# Side-chain swaps in a nanobody against a heme-binding protein

The target is a heme-binding protein from Sphingomonadaceae.

Target sequence: MRLWSKALLGTILAMAADGATAQSPTPLPRNTTPPSPQNMPGDYFDIPQSAQLKVPLGPPASGRNSAPLSPPAPSISQKLAGLAAQTALASCAADGYAITVAVSDADGRIKAALAADGTRDNGLYMAMHKTLTVVGFHMSTLQLREKIEQDPSVLQQVKPNMSLLPGGMPIWKQGVLVGAIATSGASAYVEEKCAADGIASIIGQL

Starting nanobody, numbered sequentially along its chain: DVQLVESGGGLVQPGGSLRLSCAASESISDDFISAWYRQGPGEQRELVAVILSSGRIKYADSVKGRFTISRDNAKNMVYLLMSNLRPEDTAVYYCNRDPIGPWGQGTQVTVSS

In silico complex, binder last:
């Protein structure tokens, strides 16, 4: 009997104890058509641009003469993304898990990614696609699962580059989404706990 | 990683029936979703049916009452029983555990027009 301890770690969200331990899914499709079953682990960094990240990346060229102090929409800085990623990685390592961490800004652009020594070969792919889910839905991957349980039609809004596996958490500054952090390579609640620890390490500096 | 293999497609007349099968290489009993999607030529992939870990089932409106999803955890199989098939059901059908994949080759269903 696998009992997730139901131990609440004092997170800001009450999480339902769902004991599902999911195997990490395989890499993204290589194009907009359905992927071949042969796109296993070595393919998830070989993502065609037409199939990936439909969100705008970077500022438009029209701002060439803009002051350098006019950054894009509110987003986590690279410095804080790096600190959150490092803290999440260290938190899971302290619990005996070798994980991959990705931190994105509010537009889904990856700002930091770290893989512990000995991580699984699909971990970065999984973590990155969990951040896209968080940015798209403005909620953790576990919260989205609960929403889907209440209304399965929500699955129709889930894009092909979004993972439903736990481990993704939103980063808020005063009610505004400024990024997402996701972990992969541990069990469901451990992954979200490590991501939450990463957020906690930077919350005072946002 | 879990491999998924779809089978049971074919050519069928309108009003006919088919049973699609999805074989998983390892246990699916703890999966959050087991889902069937379909993609017609030049179309985007569409959710057809889903069974959640809770046992809750949802169908697309276009197939409700005609299709039945089921899961056999002991055999690591997901099924889609399709009845009263229509020409618009013509597509490649895919089973899936998470939207980012893995995706199999799918199984072609063709309803003659």
């Amino acid at each position: 009997m696998r009992l997730w301890s139901k131990a609440l770690l004092g997170t800001i969200l009450a999480m339902a104890a769902d004991g599902a331990t999911a195997q990490s899914p395989t890499p993204l499709p290589r194009n907009t058509t359905p992927p071949s079953p042969q796109n296993m682990p070595g393919d998830y960094f070989d993502i065609p641009q037409s199939a990936q990240l439909k969100v705008p990346l970077g500022p438009p060229a029209s701002g060439r003469n803009s002051a350098p102090l006019s950054p894009p929409a509110p987003s986590i800085s690279q410095k804080l993304a790096g600190l959150a990623a490092q803290t999440a990685l260290a938190s899971c390592a302290a619990d005996g898990y070798a994980i991959t961490v990705a931190v994105s800004d509010a537009d889904g652009r990856i700002k930091a990614a770290l893989a512990a020594d000995g991580t699984r070969d699909n971990g970065l792919y999984m973590a990155m696609h969990k951040t896209l889910t968080v940015v798209g839905f403005h909620m953790s991957t576990l919260q989205l699962r609960e929403k889907i349980e209440q209304d399965p039609s929500v699955l129709q809004q889930v894009k092909p580059n979004m993972s439903l596996l736990p481990g993704g958490m939103p980063i808020w500054k005063q009610g505004v989404l400024v990024g997402a952090i996701a972990t992969s390579g541990a069990s469901a609640y451990v992954e979200e706990k490590c991501a939450a620890d990463g957020i906690a390490s930077i919350i005072g500096q946002l | 990683d879990v491999q998924l293999v779809e089978s049971g497609g074919g050519l069928v007349q309108p009003g006919g029936s088919l049973r699609l099968s999805c074989a998983a290489s390892e246990s699916i009993s703890d999966d959050f979703i087991s889902a069937w999607y379909r993609q017609g030529p030049g179309e985007q992939r569409e959710l057809v049916a889903v069974i959640l870990s809770s046992g809750r089932i949802k169908y697309a409106d276009s197939v409700k009452g005609r299709f039945t999803i089921s899961r056999d955890n002991a055999k690591n199989m997901v099924y889609l029983l399709m009845s009263n098939l229509r020409p618009e059901d013509t597509a490649v059908y895919y089973c899936n555990r998470d939207p980012i994949g893995p995706w199999g080759q799918g199984t072609q269903v063709t309803v003659s027009s």

Every structure and binding verdict here comes from computation, not from experiment.

Round 1. Would p.Phe32Ile, in the binder's CDR1, give us a better binder than the starting design, our baseline? Result: No, it is predicted to be worse. Phe32 rests against target Arg145, Ile148, Glu149 and Leu164, and isoleucine reaches all but Glu149. A broad ring may suit this position better than a small branched chain, although the whole binder also moves. We keep Phe32.

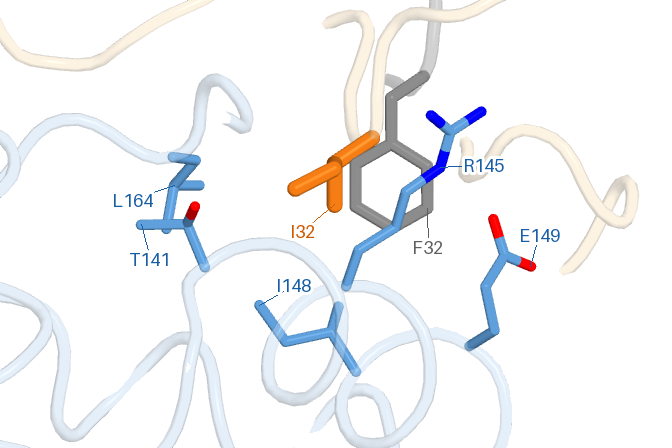
The p.Phe32Ile swap, with the old side chain gray, the new one orange, and target residues including Arg145, Ile148, Glu149 and Leu164 blue. Each close-up shows one of several predicted models, with close polar atoms joined by dashes; the text follows the consensus of the predictions, so the two can differ.

Round 2. Does a variant with p.Asp30Asn, p.Lys58Tyr and p.Ile100Val retain less affinity than the baseline? Result: No, its predicted affinity is higher. In CDR2, Tyr58 keeps lysine's contacts with target Pro152 and Ser153 and adds packing and a hydrogen bond to Gln156. In CDR3, Val100 touches the same target residues as isoleucine but loses a backbone hydrogen bond to Tyr125. Binder position 30 makes no lasting contact either way. Tyrosine's ring and hydroxyl plausibly help, but no swap is tested alone. All three enter the baseline.

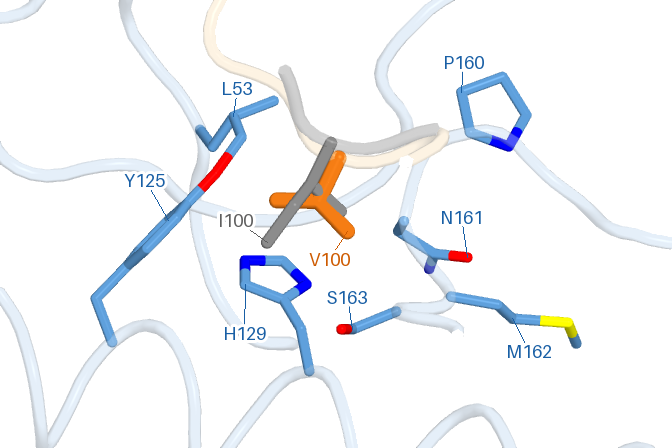
The p.Ile100Val swap among target Tyr125, His129, Asn161, Met162 and Ser163.

Round 3. After p.Tyr58Leu, p.Asp98Ser and p.Val100Thr, does binding go down? Result: Yes, modelled binding drops sharply. Leu58 no longer reaches target Gln156. In CDR3, Asp98 hydrogen-bonds to target Ser163 and the Leu164 backbone, whereas the shorter serine holds nothing steadily. Thr100 gains a backbone bond to target Tyr125 but stops packing against Tyr125, Met126 and Ser163. Any of these losses could matter, and the baseline stands.

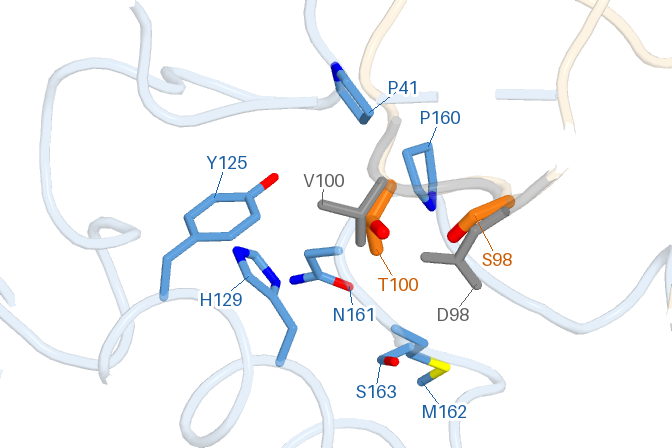
The p.Val100Thr and p.Asp98Ser swaps near target Tyr125, His129 and Ser163, with the old binder laid onto the new pose.

Round 4. Suppose a colleague expects p.Leu52Ile with p.Arg56Phe, both in CDR2, to weaken binding. Do you agree? Result: Yes, predicted binding is far weaker. Arg56 donates hydrogen bonds to the backbone of target Glu149 and Gln150, which phenylalanine cannot do, though it still lies against Pro152. Ile52 loses target Pro152, and a bond to Glu149 passes from binder Ser54 to Ser53. The missing arginine bonds are one likely cost. Neither swap is kept.

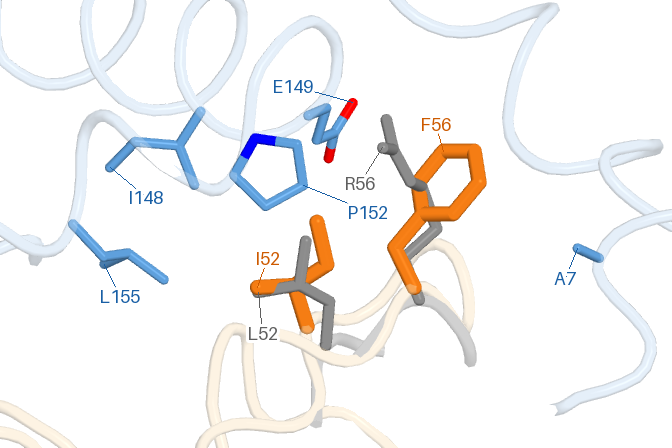
The p.Leu52Ile and p.Arg56Phe swaps beside target Ile148, Glu149 and Pro152, with the old binder laid onto the new pose.

Round 5. Would ordering p.Ser54Ile with p.Asp98Asn get us a better binder? Result: No, the prediction is an equivalent one. In CDR2, Ile54 trades serine's hydrogen bond to target Glu149 for packing. Asn98 preserves the bonds to target Ser163 and the Leu164 backbone, which suggests that shape and hydrogen bonding matter more here than charge. New contacts elsewhere could also mask a cost. The baseline is unchanged.

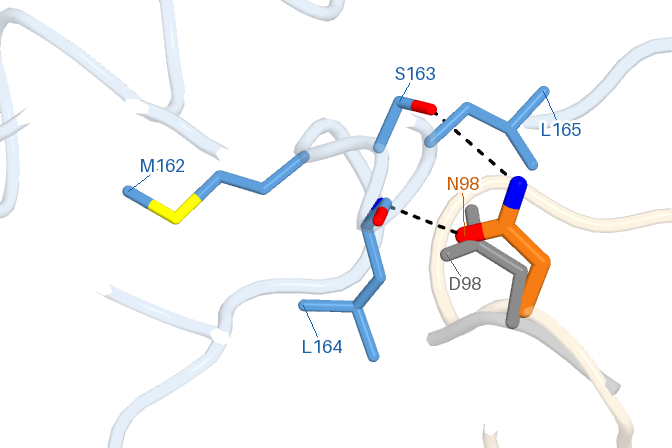
The p.Asp98Asn swap beside target Ser163, Leu164 and Leu165, with the old binder overlaid on the new pose.

Round 6. Does the variant carrying p.Tyr58Thr and p.Pro102Leu hold less affinity than the baseline? Result: Yes, its computed affinity is much lower. The short Thr58 touches only target Pro152, giving up Ser153 and the bond to Gln156. Position 102, in CDR3, has no stable contact before or after, though removing proline could alter the loop. As the binder moves, its Phe32 also leaves target Arg145 and Ile148. We discard both swaps.

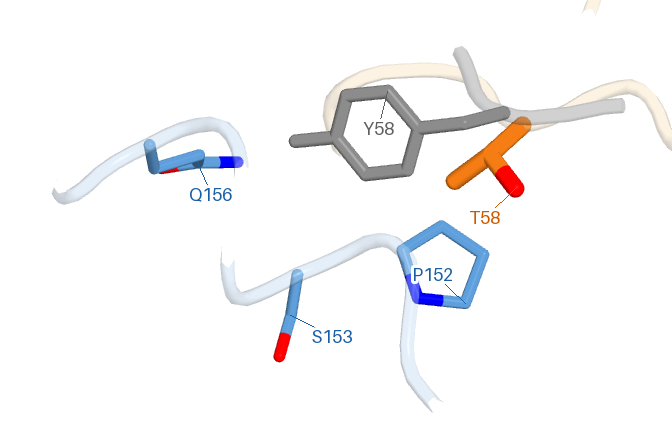
The p.Tyr58Thr swap with target Pro152, Ser153 and Gln156.

Round 7. If we make p.Pro99Asn in CDR3, does binding fall? Result: No, predicted binding rises instead. Asn99 keeps proline's packing against target Val158 and Leu164 and adds hydrogen bonds to the backbone of Lys159 and Met162. This swap comes alone, so the credit is its own. The likely reason is that an amide can pair with exposed backbone groups in this target loop, while a proline ring cannot. Asn99 joins the baseline.

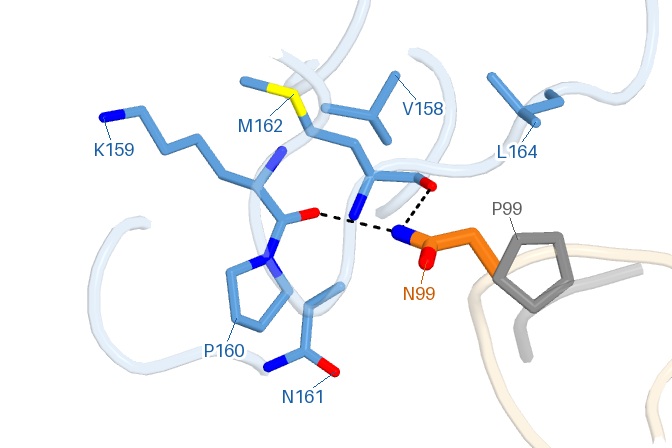
The p.Pro99Asn swap with target Val158, Lys159, Met162 and Leu164.

Round 8. Is a colleague justified in thinking that p.Asn30Asp, p.Ser34Met and p.Asn99Phe together make a poorer binder? Result: Yes, a far poorer one in the model. Phe99 lies against target Leu155, Val158 and Leu164 but forfeits both of asparagine's bonds to the backbone. CDR1 positions 30 and 34 still make no regular contact. Extra hydrophobic surface seems a poor substitute for those bonds, although contacts elsewhere rearrange too. The baseline stays.

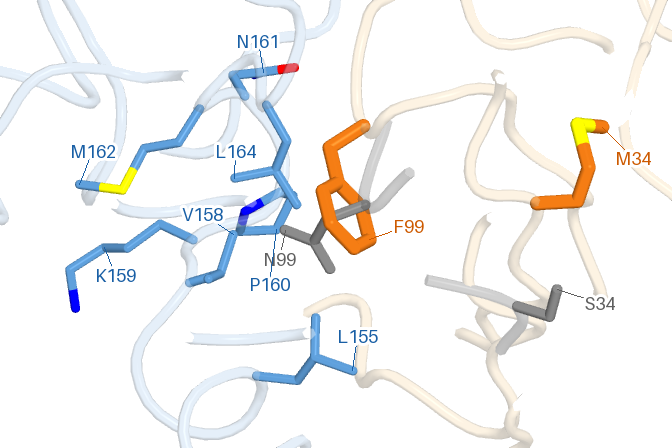
The p.Asn99Phe and p.Ser34Met swaps with target Leu155, Val158, Lys159, Met162 and Leu164.

Round 9. Would p.Leu52Met, p.Asp98Thr and p.Val100Lys improve on what we have? Result: No, predicted binding is far worse. Val100 nestles among target Tyr125, Met126, His129 and Asn161 through Ser163. Lysine loses all of these, perhaps because a long, charged chain fits poorly there. Thr98 touches target Leu165 but lacks aspartate's hydrogen bonds, while Met52 adds contact with target Pro152. None is carried forward.

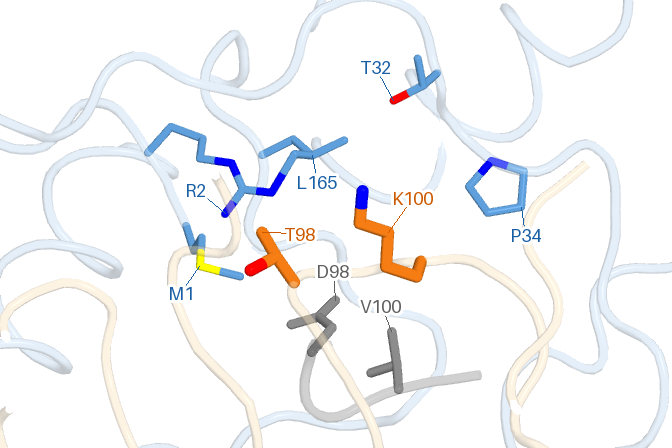
The p.Val100Lys and p.Asp98Thr swaps with target Thr32, Pro34 and Leu165, the old binder overlaid on the new pose.

Round 10. Do p.Asp31Ile and p.Ile57Leu leave the binder with less affinity? Result: No, computed affinity is about the same. Position 31, in CDR1, has no lasting contact with either side chain. In CDR2, Leu57 merely grazes target Pro152, where isoleucine has no steady partner. Little changes at the interface, which fits the outcome, and we keep the baseline.

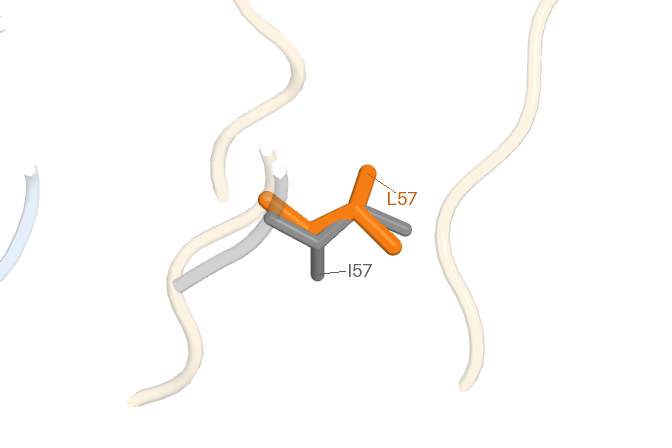
The p.Ile57Leu swap, with no target residue near enough to be drawn.

Round 11. After p.Arg56Lys, does binding decline? Result: No, modelled binding stays level. Lysine keeps the bond to the backbone of target Glu149 and the packing against Pro152, losing only the bond to Gln150. A long, positively charged donor appears sufficient, even with one backbone partner. Arg56 remains in the baseline.

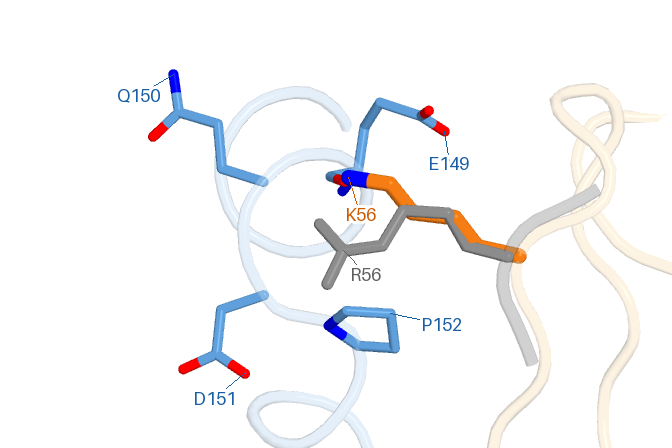
The p.Arg56Lys swap with target Glu149, Gln150 and Pro152.

Round 12. A colleague suspects that p.Phe32Tyr with p.Ser53Ile binds more poorly than the baseline. Is that so? Result: No, it is predicted to bind more strongly. The binder's ring at 32 moves from target Arg145 and Ile148 to Leu165. In CDR2, Ile53 replaces an unengaged serine, leaning on target Arg145 and bonding through its own backbone to Glu149. The backbone of binder Asp31 now bonds to Arg145 too, although binder Val50 and Tyr58 lose some packing. The swaps may complement each other, but we cannot separate them. Both enter the baseline.

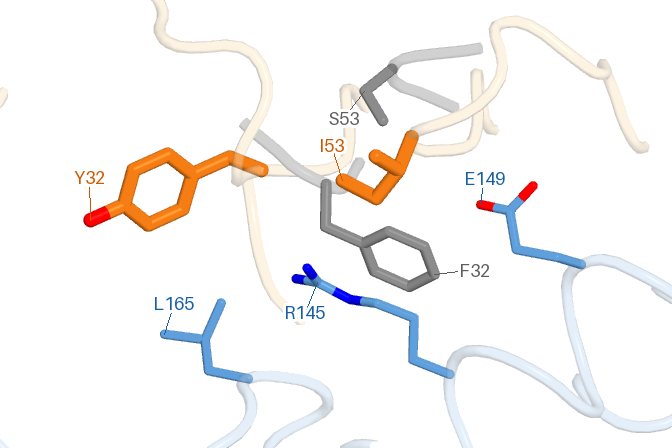
The p.Phe32Tyr and p.Ser53Ile swaps with target Arg145, Glu149 and Leu165, the old binder laid onto the new pose.

Round 13. Would ordering p.Asp31Ile alone now give us a better binder? Result: No, a worse one is predicted. The bond from the backbone of binder position 31 to target Arg145 disappears, and binder Tyr32 moves from target Leu165 to Arg145. Because the lost bond uses the backbone, the side chain probably acts indirectly, through the loop's position. The baseline in round 10 has no such bond to lose, which may explain the different outcomes. Asp31 stays.

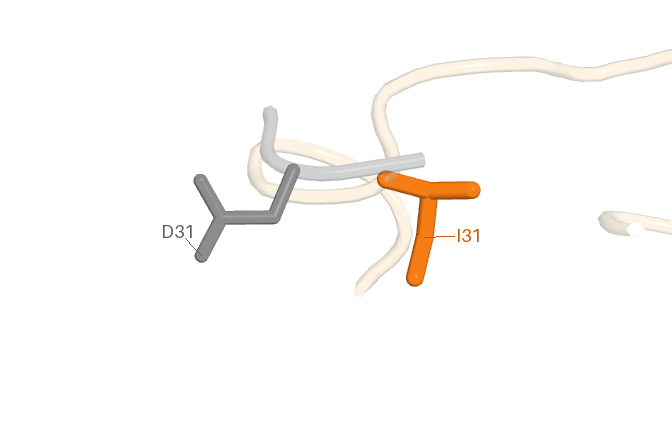
The p.Asp31Ile swap, with the old binder laid onto the new pose and no target residue close enough to draw.

Round 14. Does a variant with p.Tyr32Pro, p.Arg56Val and p.Pro102Ala retain less affinity? Result: Yes, far less by prediction. Val56 cannot reproduce arginine's hydrogen bonds and only brushes target Glu149 and Pro152. Pro32 meets target Arg145 instead of Leu165, while binder Asp31 and Ile53 both let go of Arg145. Ala102 just skims target Asn39. The damage may be spread over several loops, and the baseline holds.

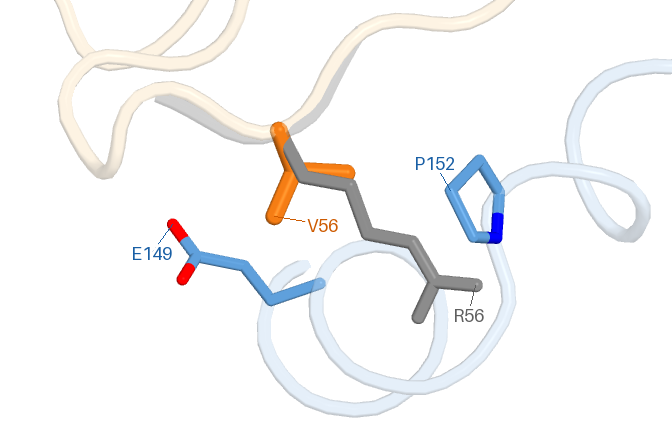
The p.Arg56Val swap with target Glu149 and Pro152, the old binder overlaid on the new pose.

Round 15. With p.Ser54Tyr, does binding go down? Result: No, predicted binding is about level. Position 54 keeps its backbone bond to target Glu149, and packing against that residue replaces serine's side-chain bond. Together with round 5, this suggests a position that tolerates quite different side chains. We retain Ser54.

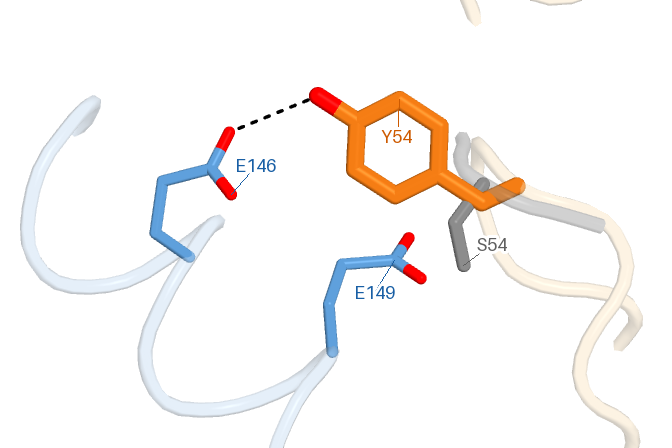
The p.Ser54Tyr swap with target Glu146 and Glu149.

Round 16. Would you side with a colleague who expects p.Leu52Thr and p.Asp98Phe to weaken binding? Result: Yes, computed binding is much weaker. Thr52 gains a hydrogen bond to target Glu149 but loses hydrophobic contact with Ile148. Phe98 still touches target Leu165 and pairs backbone to backbone with Leu164, yet it loses Ser163 entirely. A bulky ring probably suits this polar spot badly, though either swap could be responsible. Both are dropped.

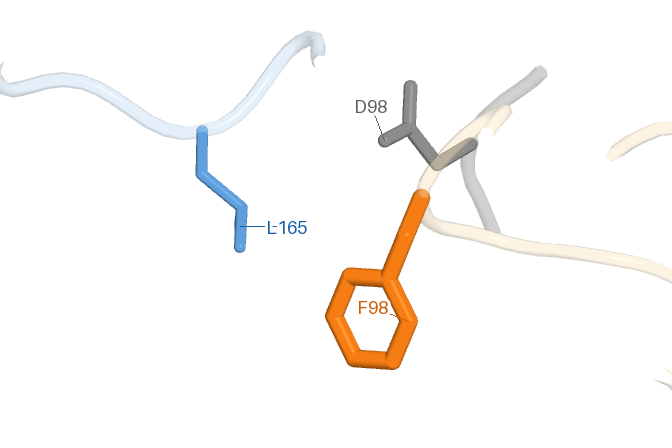
The p.Asp98Phe swap beside target Leu165, with the old binder laid onto the new pose.

Round 17. Would p.Ser54Asn, p.Asp98Ile and p.Asn99Ile give us a better binder? Result: No, the prediction is far worse. In the baseline, these positions hydrogen-bond to target Glu149, Lys159, Met162, Ser163 and Leu164. The variant cannot be placed reliably on the target, so there are no new contacts to explain the result. Removing two polar CDR3 side chains is only a plausible cause. The baseline stands.

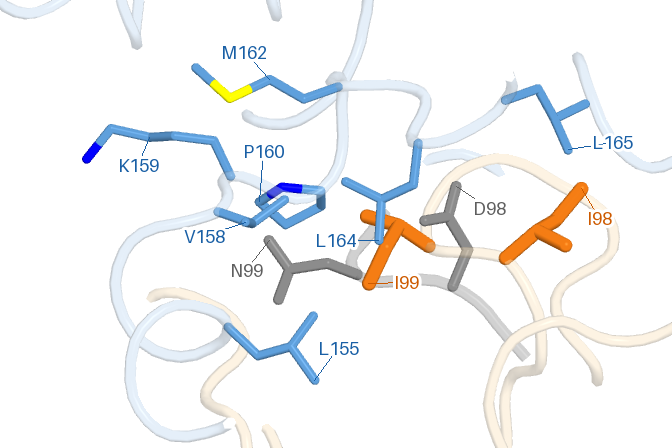
The p.Asn99Ile and p.Asp98Ile swaps with target Lys159, Met162, Leu164 and Leu165.

Round 18. Does the pairing of p.Arg56His and p.Asp98Trp hold less affinity than the baseline? Result: Yes, much less in the model. His56 scarcely reaches target Glu149, losing arginine's bonds and its contact with Pro152. Trp98 lies against target Met126 and Leu165 and bonds backbone to backbone with Leu164, but abandons Ser163. Lost hydrogen bonds at both positions may outweigh the added packing. Neither swap is kept.

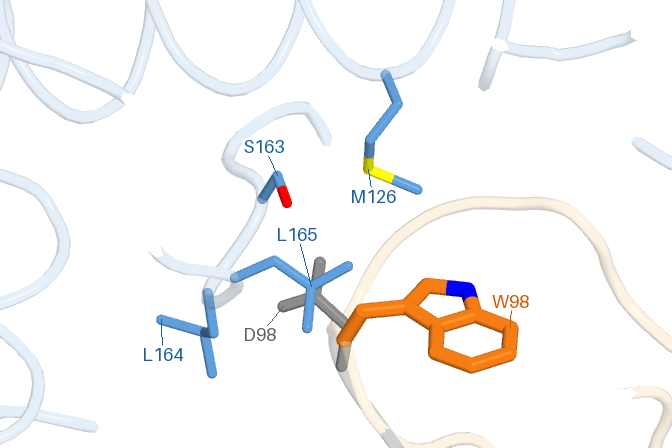
The p.Asp98Trp swap with target Met126, Ser163, Leu164 and Leu165, the old binder overlaid on the new pose.

The best design overall comes from round 12 and carries p.Asp30Asn, p.Phe32Tyr, p.Ser53Ile, p.Lys58Tyr, p.Pro99Asn and p.Ile100Val. It is predicted to bind far better than the start, with a confidently modelled interface.

Final sequence: DVQLVESGGGLVQPGGSLRLSCAASESISNDYISAWYRQGPGEQRELVAVILISGRIYYADSVKGRFTISRDNAKNMVYLLMSNLRPEDTAVYYCNRDNVGPWGQGTQVTVSS

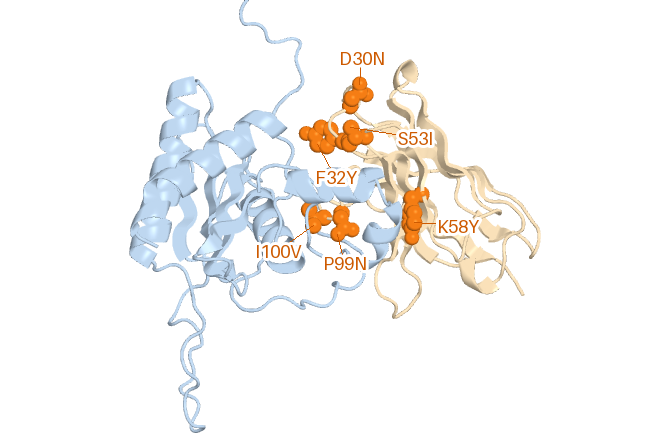
The whole final complex, with the target pale blue, the binder pale orange, and side chains that differ from the start as orange spheres.

So what does this target want from a binder? In CDR3, the predictions favor compact polar side chains that bond to the target loop from Lys159 to Leu164: aspartate, or perhaps asparagine, at 98, and asparagine at 99, the only gain traced to a single swap. Beside them, they favor a small hydrophobic residue such as valine at 100, against target Tyr125, Met126 and His129.

In CDR2, the predictions favor arginine or lysine at 56 for the backbone of target Glu149, and tyrosine at 58 to reach target Gln156. Binder Leu52 and Ile53 supply hydrophobic packing along the target's helical surface, while position 54 is permissive. In CDR1, they favor an aromatic ring at 32 and keeping Asp31 once its backbone engages target Arg145.

The predictions disfavor hydrophobic residues at binder positions 98 and 99, serine or threonine at 98, threonine or lysine at 100, shorter side chains at 58, and anything tried at 56 that lacks a long, charged donor. Those warnings come from combined swaps, so each is an inference, but together they suggest that added bulk seldom makes up for lost hydrogen bonds to this target's backbone.